User: What chemical problem does this site on dihydrofolate reductase from Hartmannella cantabrigiensis pose for a 70-residue minibinder?

Model: The site mixes nonpolar side chains, charged groups and glycine-rich loops, so a binder must cover oily surface without stranding polar atoms away from water. Every structure and effect here is a prediction, and none rests on measured binding.

User: The target sequence is MNGFALVVAVTKTMGIGNKGGLPWSSIRGDMNFFKKITSETKDAAKQNAVTMGRKTYVGIPAKFRPLSNRVNIVISTNANLRKEESIPDSVHIVDSFELAVTKAYSLPNIENVFVIGGSSVYAEAMKHPQCKTIFYTNILTPDFTCDTFFPKIEENVFKVTSRSDLQQEGETSYEFLTYSGV

The starting binder is HKIKREIKSLKERIEELEDELELLIEEFIYSGYASKSPEAIREFYRRFEELYEEYERAMEELEELEEEEQ

In silico complex, binder last:
Amino acid sequence: MNGFALVVAVTKTMGIGNKGGLPWSSIRGDMNFFKKITSETKDAAKQNAVTMGRKTYVGIPAKFRPLSNRVNIVISTNANLRKEESIPDSVHIVDSFELAVTKAYSLPNIENVFVIGGSSVYAEAMKHPQCKTIFYTNILTPDFTCDTFFPKIEENVFKVTSRSDLQQEGETSYEFLTYSGV
Amino acid sequence: HKIKREIKSLKERIEELEDELELLIEEFIYSGYASKSPEAIREFYRRFEELYEEYERAMEELEELEEEEQ
């Protein structure tokens, strides 16, 4: 069964956001991990697909979109988005995350599908039977101020199957966890 | 000799700026799960414009130096 993965960085209080952005200024190791996991494939003839919301895609400066080396899939219910934003045919637009995953696997040479959406999309996606993996950056310190939170991960649905060594970047300590569907 | 050193140094800085711009874009994509406010978008564009202006100046300077070397 074709599945998808989530990628998220979460504080000990389950925080993922603050005032519409990340709670922290920058964690370079986590950004490098995100770029690596969404871009790299085991088969050089294949690419990964990355799904994102409309606001995220159109917010990328035009010269830097679509994202290179990845199939771009945009989630939007606006039927006119392609015309309004002059989105090239190489970018796929669908109106739900489920359709994004279906669309991704209908394309030739897709290896992995990553779903990156807003907090409400993550809650729905995590409950989906096709959600196979959560790449979870576990931020241990400091205790960042947050107003947006990641849903609780149910141990009967996902289990930690990999844990990195502790990472330290200035005052920030974190580790990379992999949650796999049971 | 001196111009060749300047060209090499400038190319190294341009590569650094390209990496920084790419990571900034990746951060913007990654933070999509946190819902974006107008303030967060403005801060992203402030950071992007600052880096991009430096990048463009460096590219223009490189072009000028390479023309002088010819």

What happens with I25→K and F48→Y?

Model: The pair is predicted to be strongly deleterious, with no reliable binding mode. Binder I25, in the first helix, and F48, in the second, both cover target P61 and F64. Adding charge and a hydroxyl probably suits that nonpolar patch poorly.

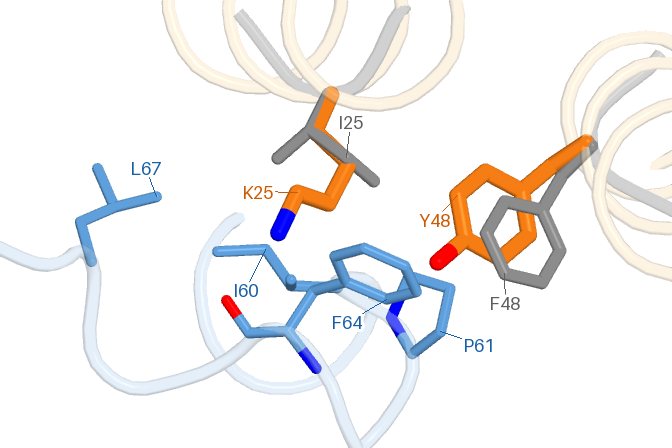
I25→K and F48→Y overlaid on the earlier pose near target I60, P61 and F64, with old side chains gray, new ones orange and target residues blue. Each close-up shows one of several predicted models, with close polar atoms joined by dashes; a bond that most other predictions lack is treated as absent in the text.

User: What about S37→H with A40→D?

Model: This design is computed to be unfavorable, and its placement is uncertain. Binder S37, in the connecting loop, hydrogen-bonds to the backbone of target K19 and G20, while A40 grazes the same target loop. Larger side chains may disturb this close approach.

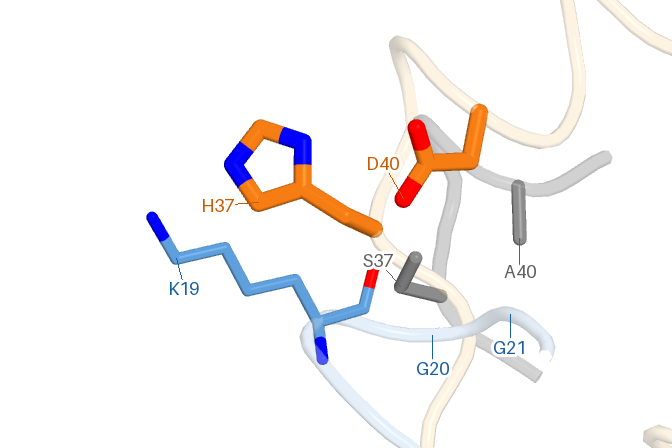
S37→H and A40→D beside target K19, G20 and G21.

User: And S31→R, Y33→I, S37→K and A40→V together?

Model: They are predicted to be deleterious, leaving no dependable pose. Binder S31 and Y33 originally meet target L22, and Y33 and S37 bond to target backbone. Isoleucine cannot replace tyrosine's side-chain hydrogen bond, but no single edit can be blamed.

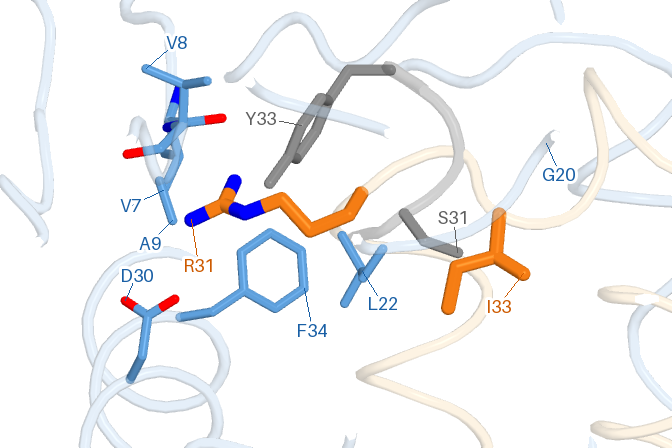
Y33→I and S31→R overlaid on the earlier pose near target V8, A9 and L22.

User: How does F44→K fare?

Model: It is computed to be highly unfavorable, and the complex is no longer modelled with confidence. Binder F44, in the second helix, rests against target P61. An aromatic face suits a proline ring, and a flexible, charged lysine is probably a poor substitute.

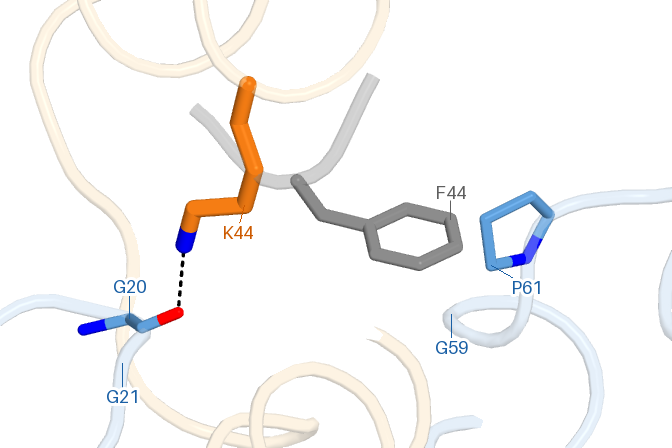
F44→K near target G59 and P61.

User: What do L23→Q and K36→Q do?

Model: They are predicted to be neutral, so the starting binder remains the best design so far. Binder Q23 lies against target R28 and M31 as leucine does, suggesting room for a polar group. Binder position 36 only brushes the target either way.

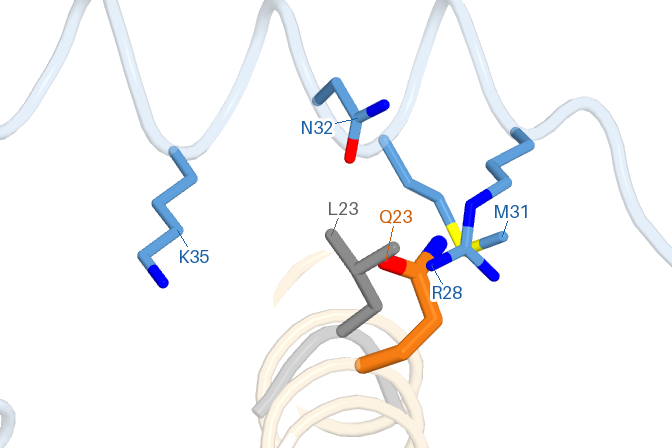
L23→Q beside target R28 and M31.

User: What about E26→D with Y30→M?

Model: The combination is computed to be unfavorable. Binder D26 keeps target F34 but loses K35 and the salt bridge to R70, presumably because it is shorter. Binder M30 still touches target V8 and F34, but lacks tyrosine's hydrogen bonds to target D30 and the A9 backbone. Either loss could matter.

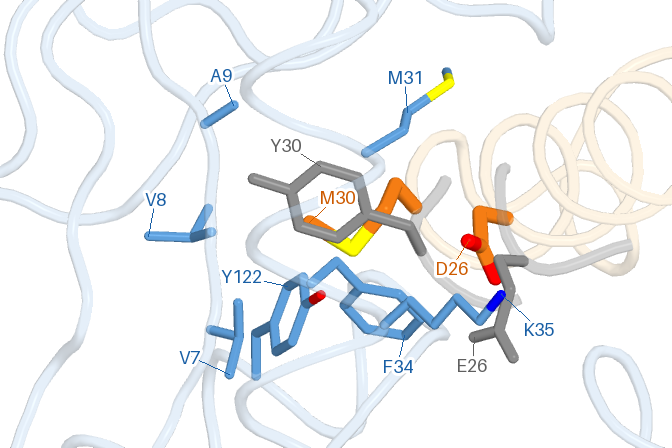
Y30→M and E26→D among target V8, A9, F34 and K35.

User: And E22→M with F48→L?

Model: These are predicted to be severely deleterious, with no trustworthy pose. Methionine cannot keep binder E22's salt bridge to target K35, and leucine offers target P61 and F64 less surface than binder F48 does. The two effects cannot be separated.

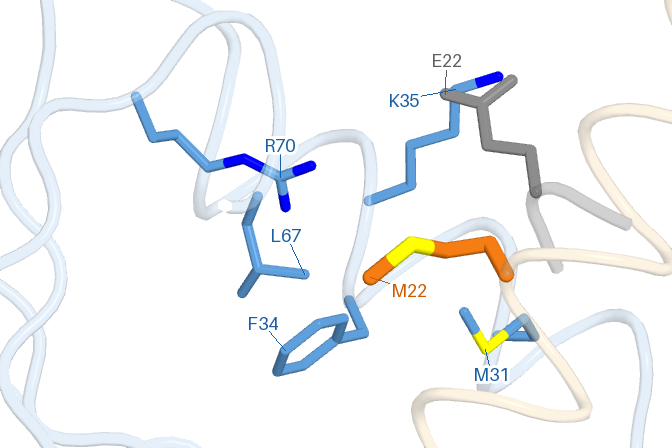
E22→M near target M31, F34 and K35.

User: What does Y33→Q do?

Model: It is computed to be favorable and gives the best design so far. Binder Q33 gives up contact with target V8, retains I16, L22, Y122 and the hydrogen bond to the A9 backbone, and adds a bond to the I16 backbone. A slim amide that both donates and accepts hydrogen bonds probably fits this backbone-lined pocket better. Binder S35 also gains a bond to target S119.

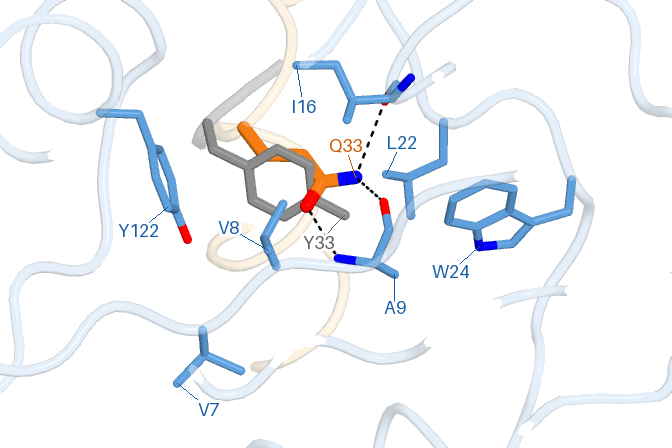
Y33→Q among target A9, I16, L22 and Y122.

User: With Q33 in place, how do G32→A and A40→L fare?

Model: The pair is predicted to be deleterious. Binder A32 adds contact with target T56, and L40 only skims the target's K19–G21 loop, while binder S37 loses its bond to the K19 backbone. The bulkier leucine may nudge the loops apart.

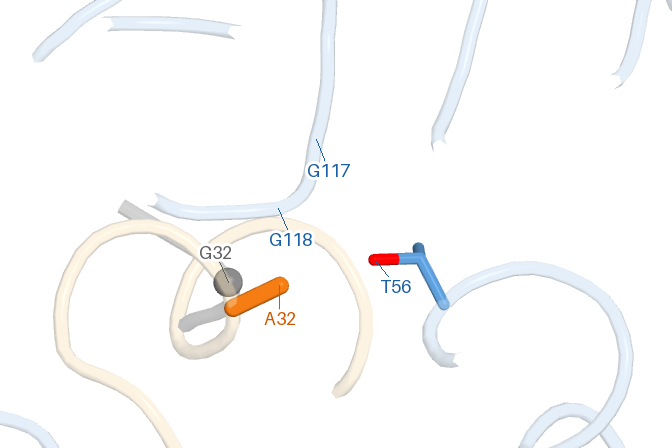
G32→A beside target T56, G117 and G118.

User: What about E27→D and Y30→H?

Model: They are computed to be very unfavorable, with no well-defined placement. Binder E27 lies against target M31, and Y30 reaches target D30 and the V8–A9 backbone. Both replacements are shorter and may fall short of those partners.

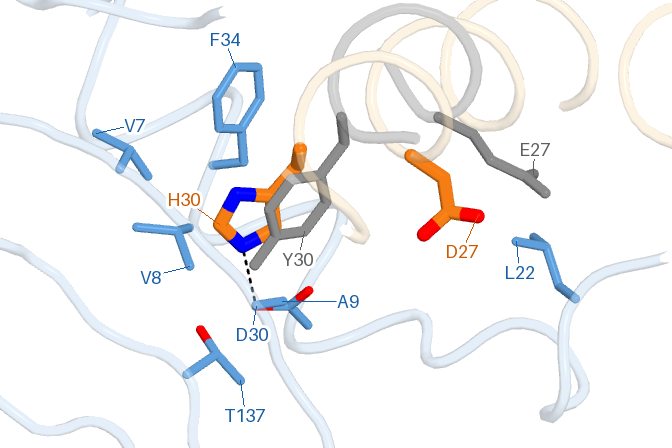
Y30→H and E27→D near target V8, A9, D30 and F34.

User: And S31→T, G32→E, S35→G and K36→M?

Model: This set is predicted to be beneficial, and it becomes the best design so far. Binder T31 touches target G21 as well as L22, and E32 hydrogen-bonds to target T56 while keeping its backbone bond to S119. Binder G35 gives up serine's bond to target S119, and M36 stays peripheral. Binder Q33 switches its bonds to the backbone of target V7 and I116. The added methyl and carboxylate plausibly help, though the credit belongs to the set.

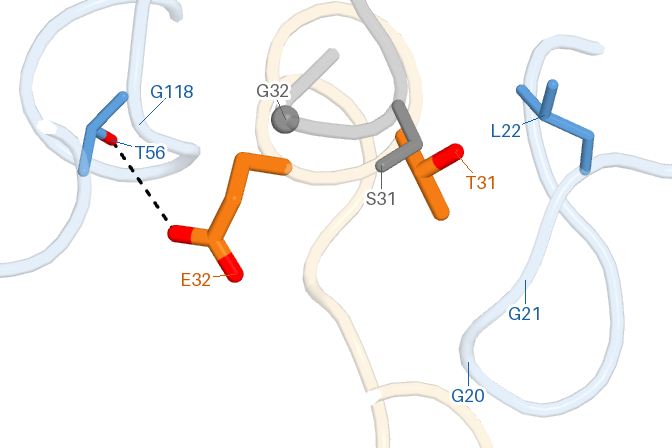
G32→E and S31→T beside target G21, L22 and T56.

User: What happens with I25→Y, E26→F, F28→Y and Y52→Q?

Model: The design is computed to be strongly unfavorable and has no reliable pose. The original binder residues cover the target's I60–F64 stretch, and E26 pairs with target R70. Crowding from new rings and loss of that charge pair are both plausible causes.

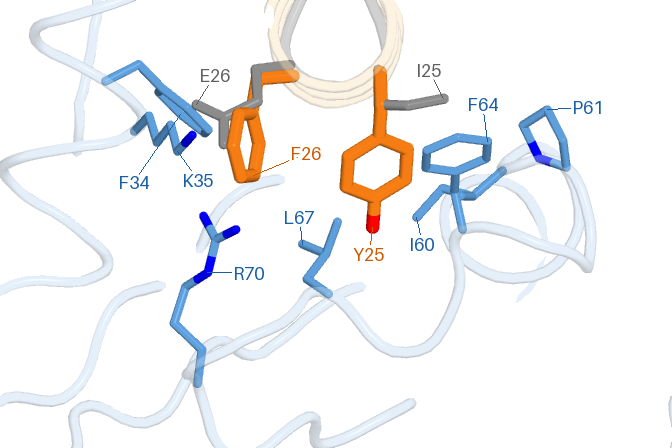
I25→Y and E26→F overlaid on the earlier pose near target F34, I60, F64 and R70.

User: How about A40→H with F44→M?

Model: Together they are predicted to be highly deleterious. Binder H40 gains hydrogen bonds to the backbone of target K19 and G20, but M44 loses hold of target P61, and binder E32 loses its bond to target T56. Read alongside F44→K, this suggests that the ring at position 44 matters.

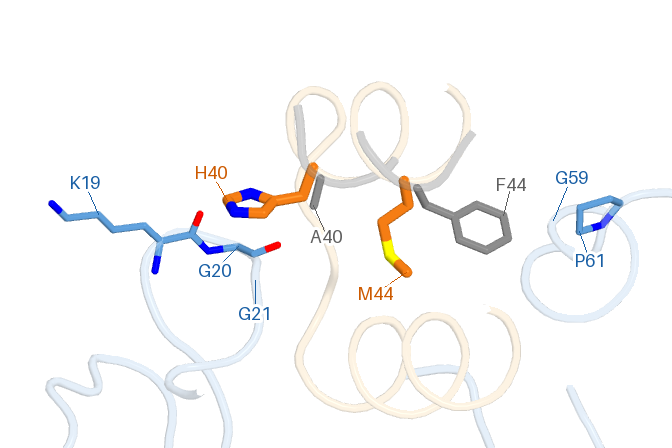
A40→H and F44→M near target K19, G20 and P61.

User: What do E18→Y and A34→V do?

Model: They are computed to be favorable and carry forward in the best design so far. Binder E18 has no stable target contact, whereas Y18 meets target F64. Binder V34 extends alanine's contact with target I16 to G17 and G21. Both add nonpolar contact, so either may contribute.

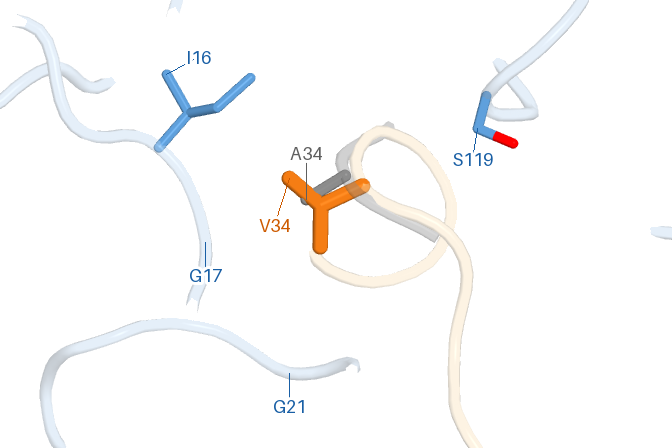
A34→V against target I16, G17 and G21.

User: And Y30→K?

Model: The edit is predicted to be neutral and is not kept. Binder K30 loses target V7 and V8, stays against F34, and replaces the hydrogen bond to target D30 with a salt bridge. The charge pairing may offset the lost packing.

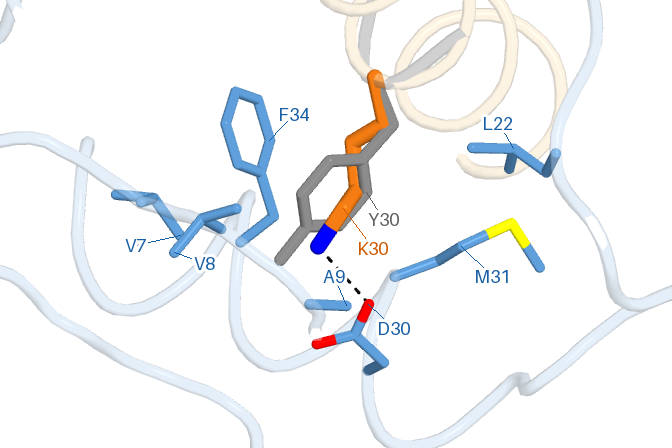
Y30→K among target V7, V8, D30 and F34.

User: What about Y30→W, E32→D, G35→R and Y45→I?

Model: This combination is computed to be markedly unfavorable. Binder W30 touches more of the pocket but loses the hydrogen bond to target D30, and I45 loses tyrosine's bond to the target G59 backbone. Binder D32 still bonds to target T56, and R35 makes only glancing contact. The lost polar bonds may outweigh the extra packing.

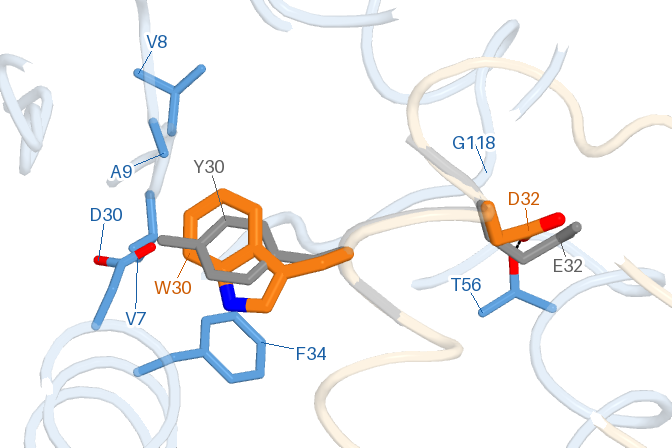
Y30→W and E32→D near target D30, F34 and T56.

User: How does I25→V fare?

Model: It is predicted to be neutral, so I25 stays. Binder V25 keeps target F64 but no longer reaches I60 or P61. A smaller nonpolar side chain seems tolerable here.

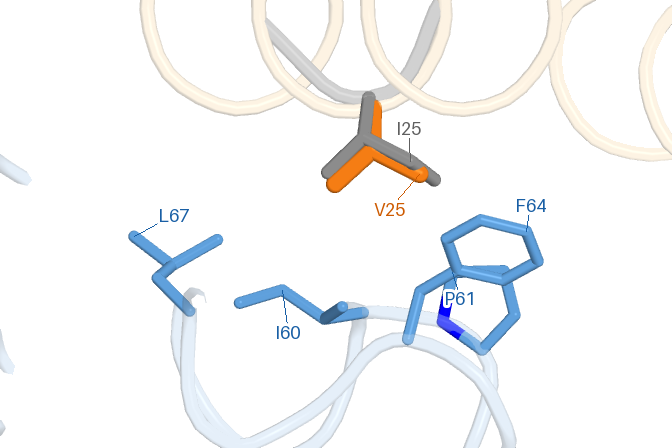
I25→V near target I60, P61 and F64.

User: Which design is best overall?

Model: It carries E18→Y, S31→T, G32→E, Y33→Q, A34→V, S35→G and K36→M. It is predicted to be far better than the start, with a confidently modelled interface.

Its sequence is HKIKREIKSLKERIEELYDELELLIEEFIYTEQVGMSPEAIREFYRRFEELYEEYERAMEELEELEEEEQ

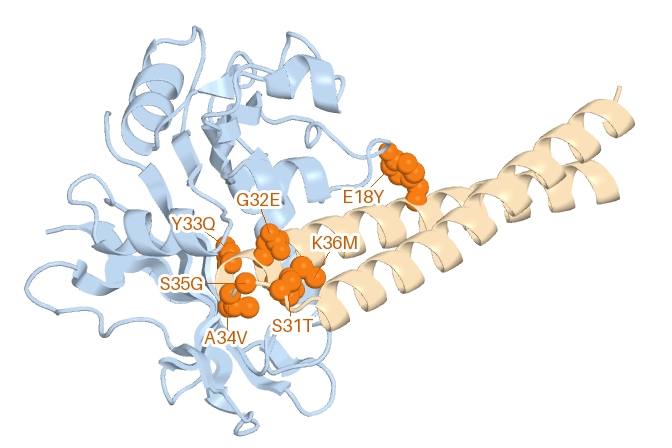
The final complex, with the target pale blue, the binder pale orange and side chains that differ from the start as orange spheres.

User: What does this target want from a binder?

Model: The predictions favor nonpolar cover over target P61 and F64, supplied by binder Y18, L21, I25, F44 and F48, with valine tolerated at 25. Binder F28 covers target I60, and I29 meets target F34 and L67.

In the pocket, they favor a partner for target D30 at binder position 30, either tyrosine or lysine, and glutamine at 33 to bond with target backbone. Binder T31 and V34 fit against the glycine-rich loop, and E32 bonds to target T56. The best design also keeps binder E22 and E26 paired with target K35 and R70, binder Y45 bonded to target G59, and binder S37 close to target G20.

The clearest thing to avoid is lysine at binder position 44. Combined edits also caution against charge at 25, shortening E26, replacing F48, enlarging S37 or A40, and trading hydrogen bonds for bulk.